# Fitting a minibinder to a signal peptidase

The most distinctive residue of this site is a lysine, which in S26 signal peptidases partners a serine to cleave signal peptides. Our target was one such enzyme from Actinomycetota, or possibly one domain of it.

Target sequence: MRRFQVVEASMEPSLHAGDGVLAVRSRRARRGEIRVFEHPLRPGFWLVKRVDHVRGDRFEAVSDNPDAGAIDSRVFGDVPIAGSYRVVFTVRAGR

Starting minibinder, 83 residues: QPPYFDVRPDDDGEWGPHLPASPDEAMQAHTRRLRELRRLARAGKLSAAEREEYERALEYWDEFQAEYRRARRRAARRARRAQ

Here is the predicted structure of the unmutated complex.
């Protein structure tokens, strides 16, 4: 299990900056999951996105927040399931 | 240039001031949230996002419990060494 802190608004209203997420490595991806993964083109930078289409060993990543811009699969393509982490619990910051 | 990251790894346990400080606090928060989601489901008041949250929490229950037990074991070892 790994722990991450949300720092951007790309997954609003599902996740907000300050929230904590607990995530586990999982090879079984399904549409509608939230996954954390390393940016495919920027090593060391981590993203959290919604799984849309699953295609073999990859998935299409989309942001929940329509206002957050398009830093998702429209920019970096499908994401390998291997190495990604499935969010299994969210701790909401006070709001 | 747009930001290239959404999350920061917290492998050192330096979570924000509003996050669980221990595995037991995380389990209590999870249990409380599940009870609330079940109440909303019975009342027919789940939003789409809450329905997804509830379905995933049920699906991942065994995996979460296994990770909770591992975290408790690690915390107990750390506490014994640190006193």
């Amino acid at each position: 299990m790994r722990r991450f802190q949300v720092v951007e608004a790309s997954m609003e209203p599902s996740l907000h900056a300050g929230d904590g997420v607990l995530a586990v490595r999982s090879r079984r991806a399904r549409r509608g999951e939230i996954r954390v993964f390393e940016h495919p083109l920027r090593p060391g930078f981590w993203l959290v996105k919604r799984v849309d289409h699953v295609r073999g060993d990859r998935f299409e990543a989309v942001s929940d927040n329509p206002d957050a811009g398009a830093i998702d699969s429209r920019v970096f393509g499908d994401v390998p399931i291997a190495g990604s982490y499935r969010v299994v619990f969210t701790v909401r910051a006070g709001r | 240039q747009p930001p290239y990251f959404d999350v920061r790894p917290d492998d050192d346990g330096e979570w924000g001031p509003h996050l669980p400080a221990s595995p037991d606090e995380a389990m209590q928060a999870h249990t409380r949230r599940l009870r609330e989601l079940r109440r909303l489901a019975r009342a027919g008041k789940l939003s789409a996002a809450e329905r997804e949250e509830y379905e995933r929490a049920l699906e991942y229950w065994d995996e979460f419990q296994a990770e909770y037990r591992r975290a408790r074991r690690r915390a107990a070892r750390r506490a014994r060494r640190a006193q």

Every structure and outcome here was computed, not measured at the bench.

In the starting model, a short binder strand paired with the target's backbone, and the loop before it reached that lysine, K49. Two binder helices lay against the target around V24, F89 and V91. Each trial mutated the best design so far, which we'll call the incumbent.

## 1. D6Y and E67I

Let's begin with two acids, replaced by tyrosine and isoleucine. Binder D6, in the loop, formed a salt bridge with target K49 and hydrogen bonds with S10 and nearby backbone. Binder E67, in helix 2, touched target M1 and V24.

The pair underperformed in silico and was dropped. The variant could not be placed reliably, and the two mutations' effects could not be separated.

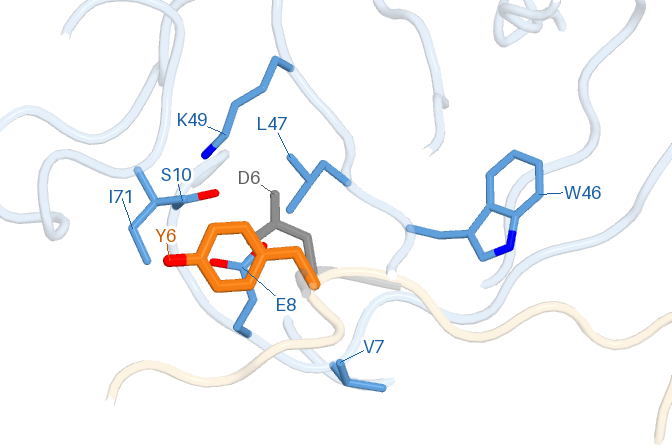
D6Y near target S10, W46 and K49, with the old side chain gray, the new one orange and target residues blue. Throughout, dashed lines are the polar contacts of just the one model drawn; the text follows the consensus of the predictions, so the two can differ.

## 2. D6F

Here the same aspartate, partner to target S10 and K49, became phenylalanine. The calculation disfavored this mutation, and no dependable pose emerged. Presumably a bulky, nonpolar ring could not stand in for a carboxylate beside a hydroxyl and a positive charge.

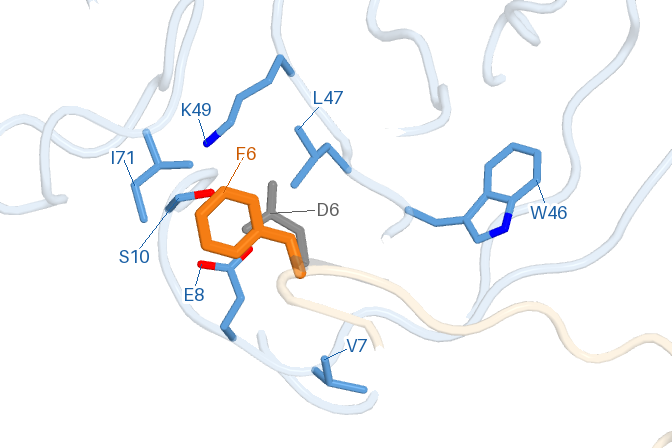
D6F beside target S10, L47 and K49.

## 3. P2A

Alanine replaced binder P2, a loop residue with no lasting target contact. The result was level with the incumbent, which stayed. Alanine found no partner either, and a new hydrogen bond from the backbone of binder G13 to target R3 brought no evident benefit.

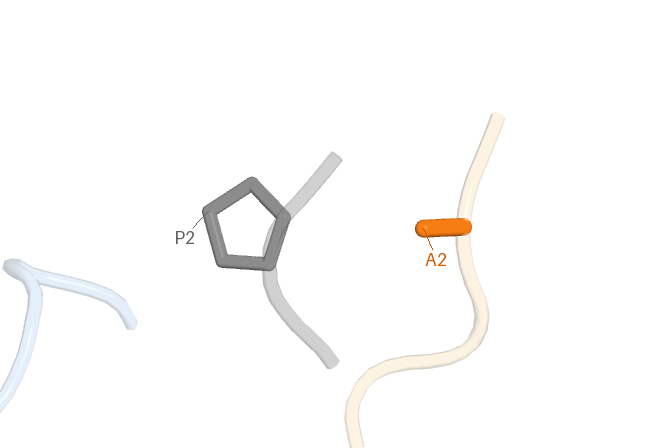
P2A, with the old binder laid onto the new pose and no target residue close enough to draw.

## 4. P3I

Next door, binder P3, also without a steady partner, became isoleucine. The calculation had no real preference, so proline remained. Isoleucine only grazed target E8 and I71, probably too lightly to matter.

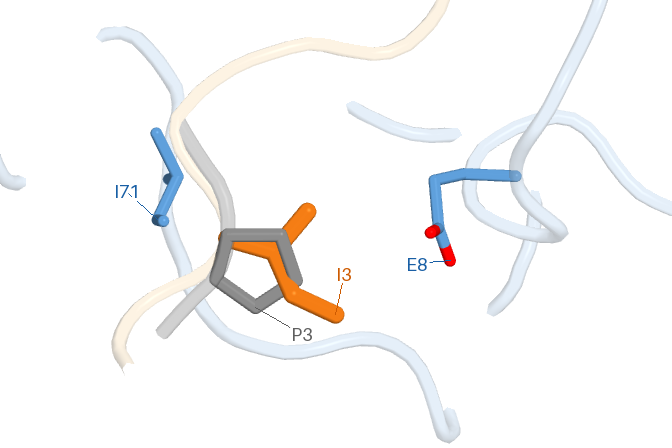
P3I near target E8 and I71.

## 5. P23Y

In helix 1, tyrosine replaced binder P23, which had no consistent hold on the target. This variant outperformed the start in silico and became the incumbent.

Y23 rested against target V91, and binder W15 gained contacts with target V21 and V91, although some other contacts disappeared. The ring probably covered hydrophobic surface that proline had missed.

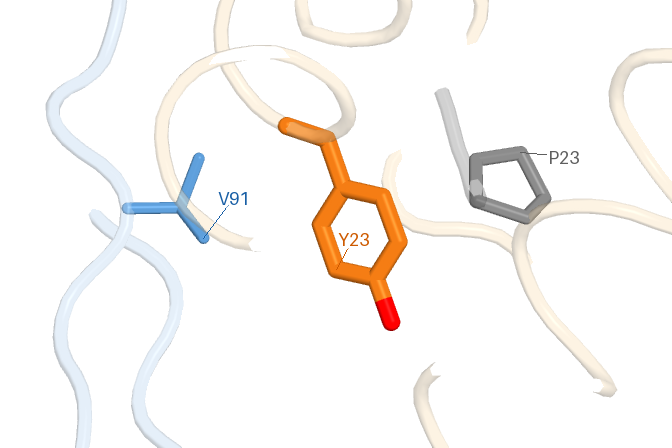
P23Y beside target V91, with the old binder laid onto the new pose.

## 6. P9F

Binder P9, in the strand, lay against target F4 and W46, and was mutated to phenylalanine. Performance in silico hardly moved, and the mutation was not kept. The ring retained both partners and added target R2, suggesting that proline already supplied the packing that mattered.

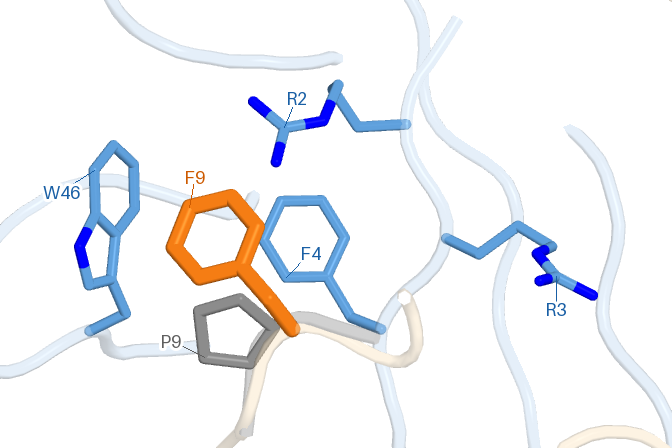
P9F among target R2, F4 and W46.

## 7. E59Y

Now to helix 2, where tyrosine replaced binder E59, then salt-bridged to target R86. The calculation strongly disfavored the change, and glutamate stayed. With no trustworthy pose to inspect, we can only infer that losing the negative charge beside the target's arginines was costly.

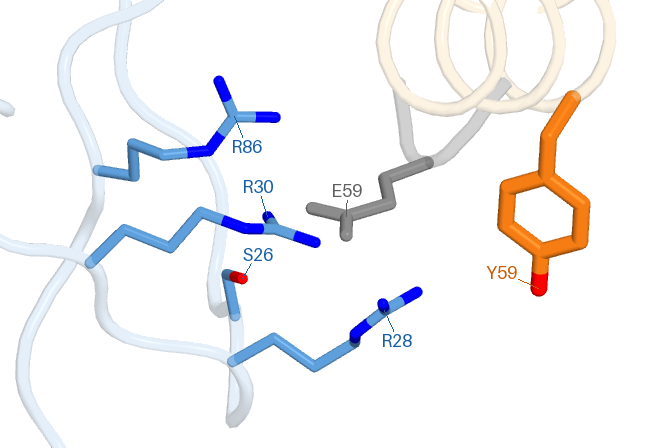
E59Y near target R28, R30 and R86, with the variant laid onto the earlier design's pose.

## 8. F64V

Binder F64, in helix 2, touched target M1, L22 and F89. Shrinking it to valine was favored by the calculation, giving a new incumbent with both Y23 and V64.

Valine kept target L22 and F89 but released M1. Elsewhere, binder R56 no longer sat near the like-charged target R86. Perhaps the smaller side chain let the helix settle more comfortably.

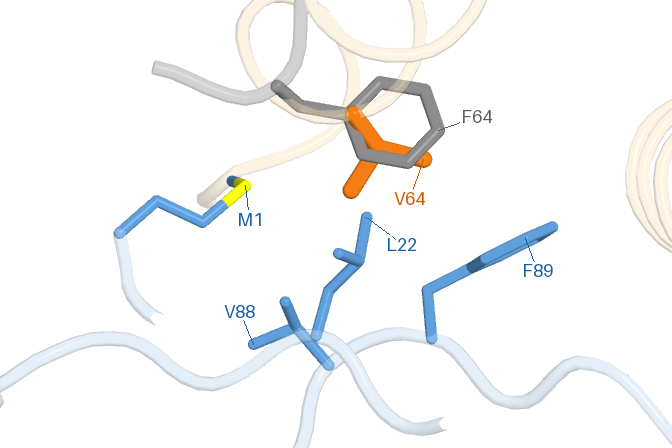
F64V among target M1, L22 and F89.

## 9. A71D

Farther along helix 2, binder A71 had no regular target contact and became aspartate. The variant roughly tied with the incumbent and was set aside. It did form a salt bridge with target R3, but at an interface's edge, competition from water may cancel such a gain.

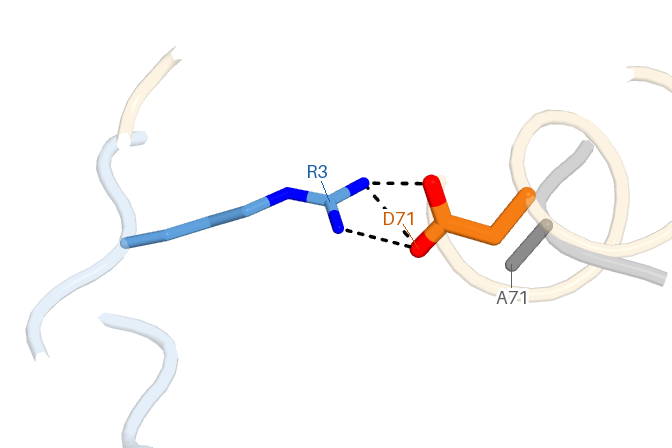
A71D beside target R3.

## 10. E63W

Tryptophan replaced binder E63, a helix 2 residue that merely brushed target M1. It underperformed in silico.

The ring did reach target M1, L22 and V24. Notice, though, that binder E59 lost its salt bridge to target R86, and binder Y60 lost target V24. The added bulk seems to have come at its neighbors' expense.

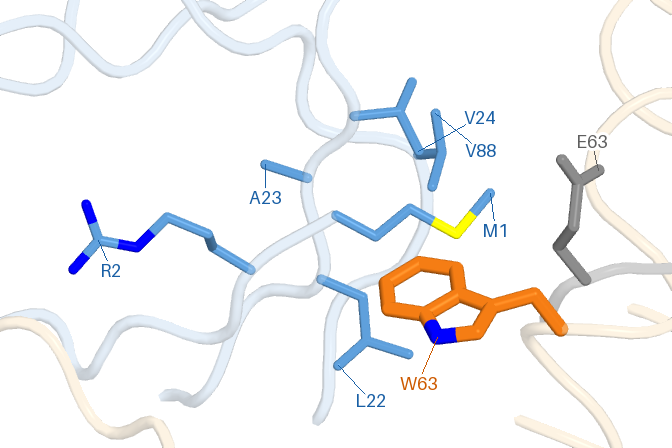
E63W among target M1, L22 and V24.

## 11. D11P and A26V

Binder D11, a loop residue salt-bridged to target R2, became proline, while binder A26, facing target F89 and V91 from helix 1, became valine. Together they underperformed by a wide margin in silico.

The salt bridge vanished, and valine held only target F89. Binder Y23 left target F89 and V91 for M1 and R3. Valine may have crowded the helix, or proline may have reshaped the loop; neither was tested alone.

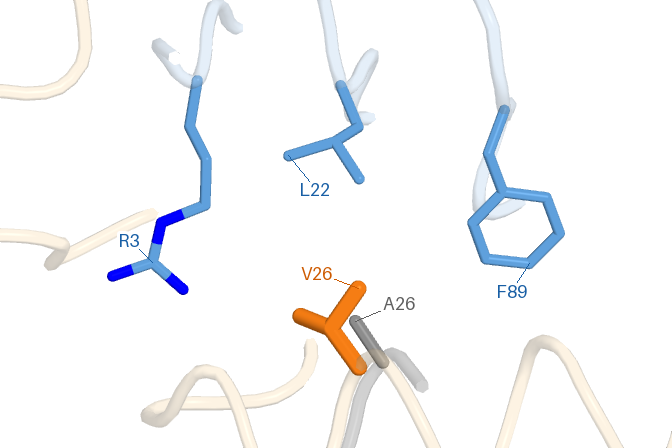
A26V near target R3, L22 and F89, with the old binder laid onto the new pose.

## 12. D6E and A76R

Binder D6, still engaging target S10 and K49, was lengthened to glutamate, and binder A76, away from the interface on helix 2, became arginine. The calculation was indifferent, so neither was adopted. Glutamate preserved the hydrogen bonds and salt bridge while arginine found no steady partner, which plausibly explains the tie.

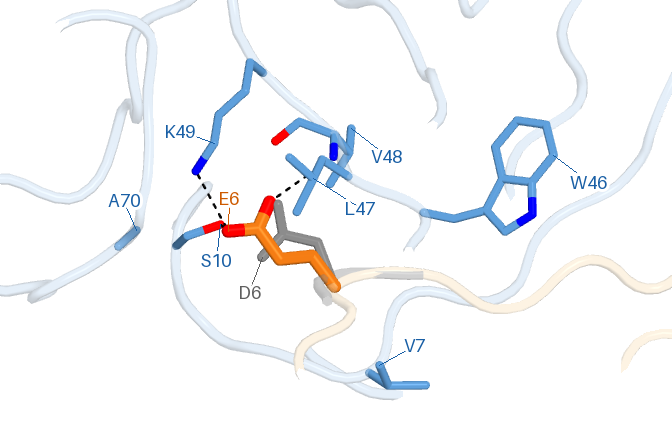
D6E beside target S10, V48 and K49.

## 13. Y23T

Threonine replaced binder Y23, which by now covered target F89 and V91. This was heavily disfavored by the calculation.

Threonine held neither residue, and binder W15 lost target V21. Taken with the original proline, this suggests that position 23 needed a side chain large enough to reach the hydrophobic patch.

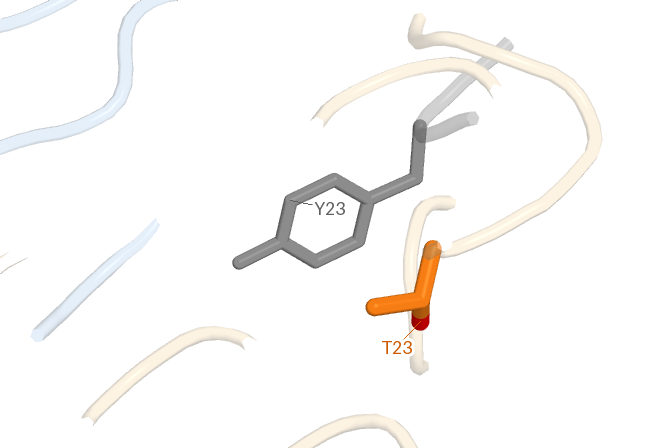
Y23T, with the old binder laid onto the new pose and no target residue close enough to draw.

## 14. E59D

Binder E59, bridging target R30 and R86 in this incumbent, was shortened to aspartate. The shorter acid underperformed in silico and kept neither salt bridge. Tyrosine had lacked the charge, and aspartate apparently lacked the reach.

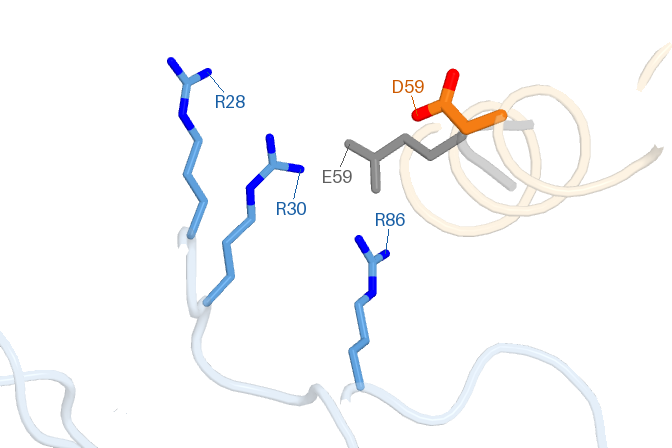
E59D near target R28, R30 and R86.

## 15. D6E and H30Q

Glutamate again replaced binder D6 beside target S10 and K49, this time with glutamine replacing binder H30, which touched target F89 from helix 1. The pair outperformed the incumbent in silico, and both mutations were carried forward.

E6 maintained the polar network, and Q30 still touched target F89, so the contacts don't explain the gain. The tie in trial 12 points toward H30Q, but that mutation was never isolated.

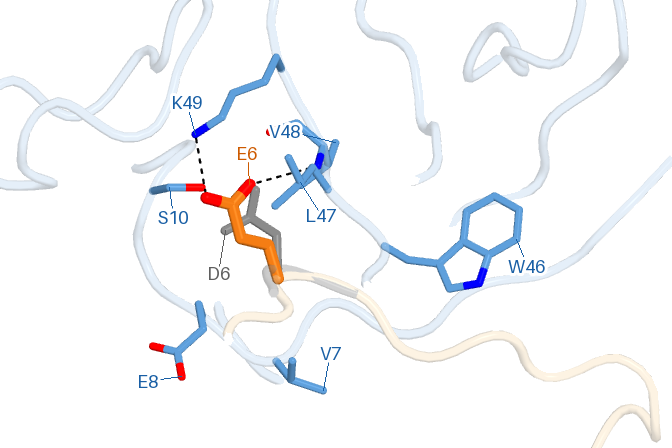
D6E among target E8, S10 and K49.

## 16. E6K

Lysine reversed the charge of binder E6, the partner of target S10 and K49. The calculation disfavored it, and glutamate remained.

Backbone pairing with target V7 and W46 survived, but the salt bridge and the hydrogen bonds to target E8, S10 and V48 did not. Everything tried at this position was consistent with a preference for an acid.

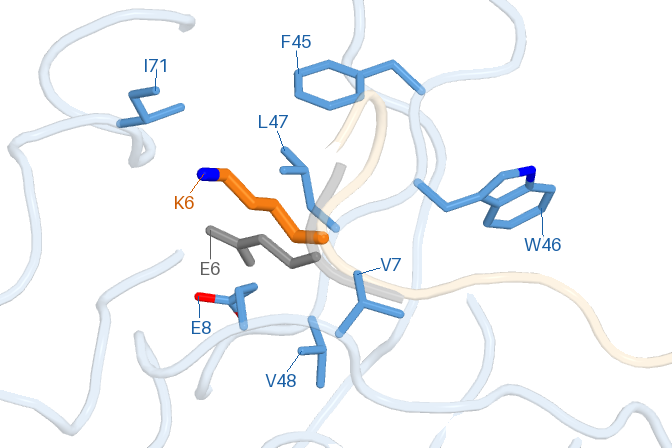
E6K near target V7, E8, F45 and W46.

## 17. R8N

Binder R8, in the strand, hydrogen-bonded to target Q5 and leaned on target V7. Mutating it to asparagine made little difference in silico, and the incumbent stood.

At that position only the backbone pairing with target Q5 remained, while binder D10 gained a salt bridge to target R3. The backbone probably did most of the work, though the new bridge may have compensated.

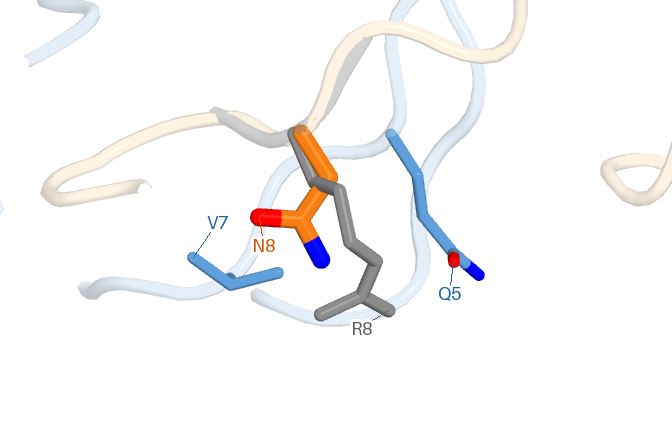
R8N beside target Q5 and V7.

## 18. R56M and A71L

In helix 2, binder R56 lay against the like-charged target R30 and hydrogen-bonded through its backbone to target R86. It became methionine, while the unengaged binder A71 became leucine. The combination underperformed in silico and was discarded.

Methionine met target R86 and V88, and leucine met target R3. However, binder E59 lost its bridge to target R86, and binder W15 its hydrogen bond to target F4. Those losses may have outweighed the new packing, though we cannot blame either mutation alone.

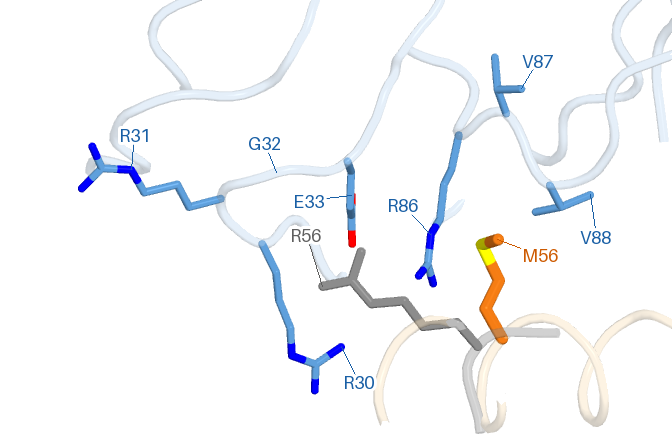
R56M near target R30, R86 and V88.

## What the predictions favor

The best design came from trial 15 and carried D6E, P23Y, H30Q and F64V. It far outperformed the start in silico, with a confidently predicted interface.

Final sequence: QPPYFEVRPDDDGEWGPHLPASYDEAMQAQTRRLRELRRLARAGKLSAAEREEYERALEYWDEVQAEYRRARRRAARRARRAQ

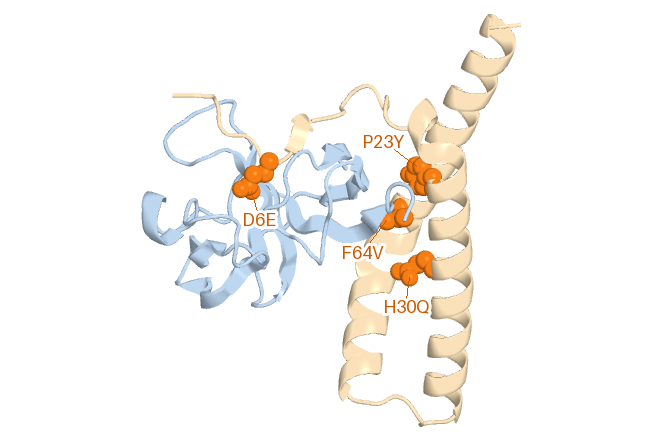
The final complex, with the target pale blue, the binder pale orange and side chains that differ from the start as orange spheres.

So what does this target want? First, the predictions favor an acid at binder position 6, either aspartate or glutamate, facing target S10 and K49. Backbone pairing continues from there through binder position 10, with some side-chain freedom at 8 and 9.

Second, they favor fitted cover for target L22, F89 and V91: a large ring such as tyrosine at binder position 23 and a compact hydrophobic residue at 64, accompanied in the best model by W15, A26 and Q30. Third, they favor glutamate at binder position 59, long enough to reach target R30 and R86.

They argue against an aromatic or positive residue at binder position 6, a short one at 23, a shortened or uncharged one at 59, and tryptophan at 63. Above all, avoid gaining new contacts at the cost of these anchors.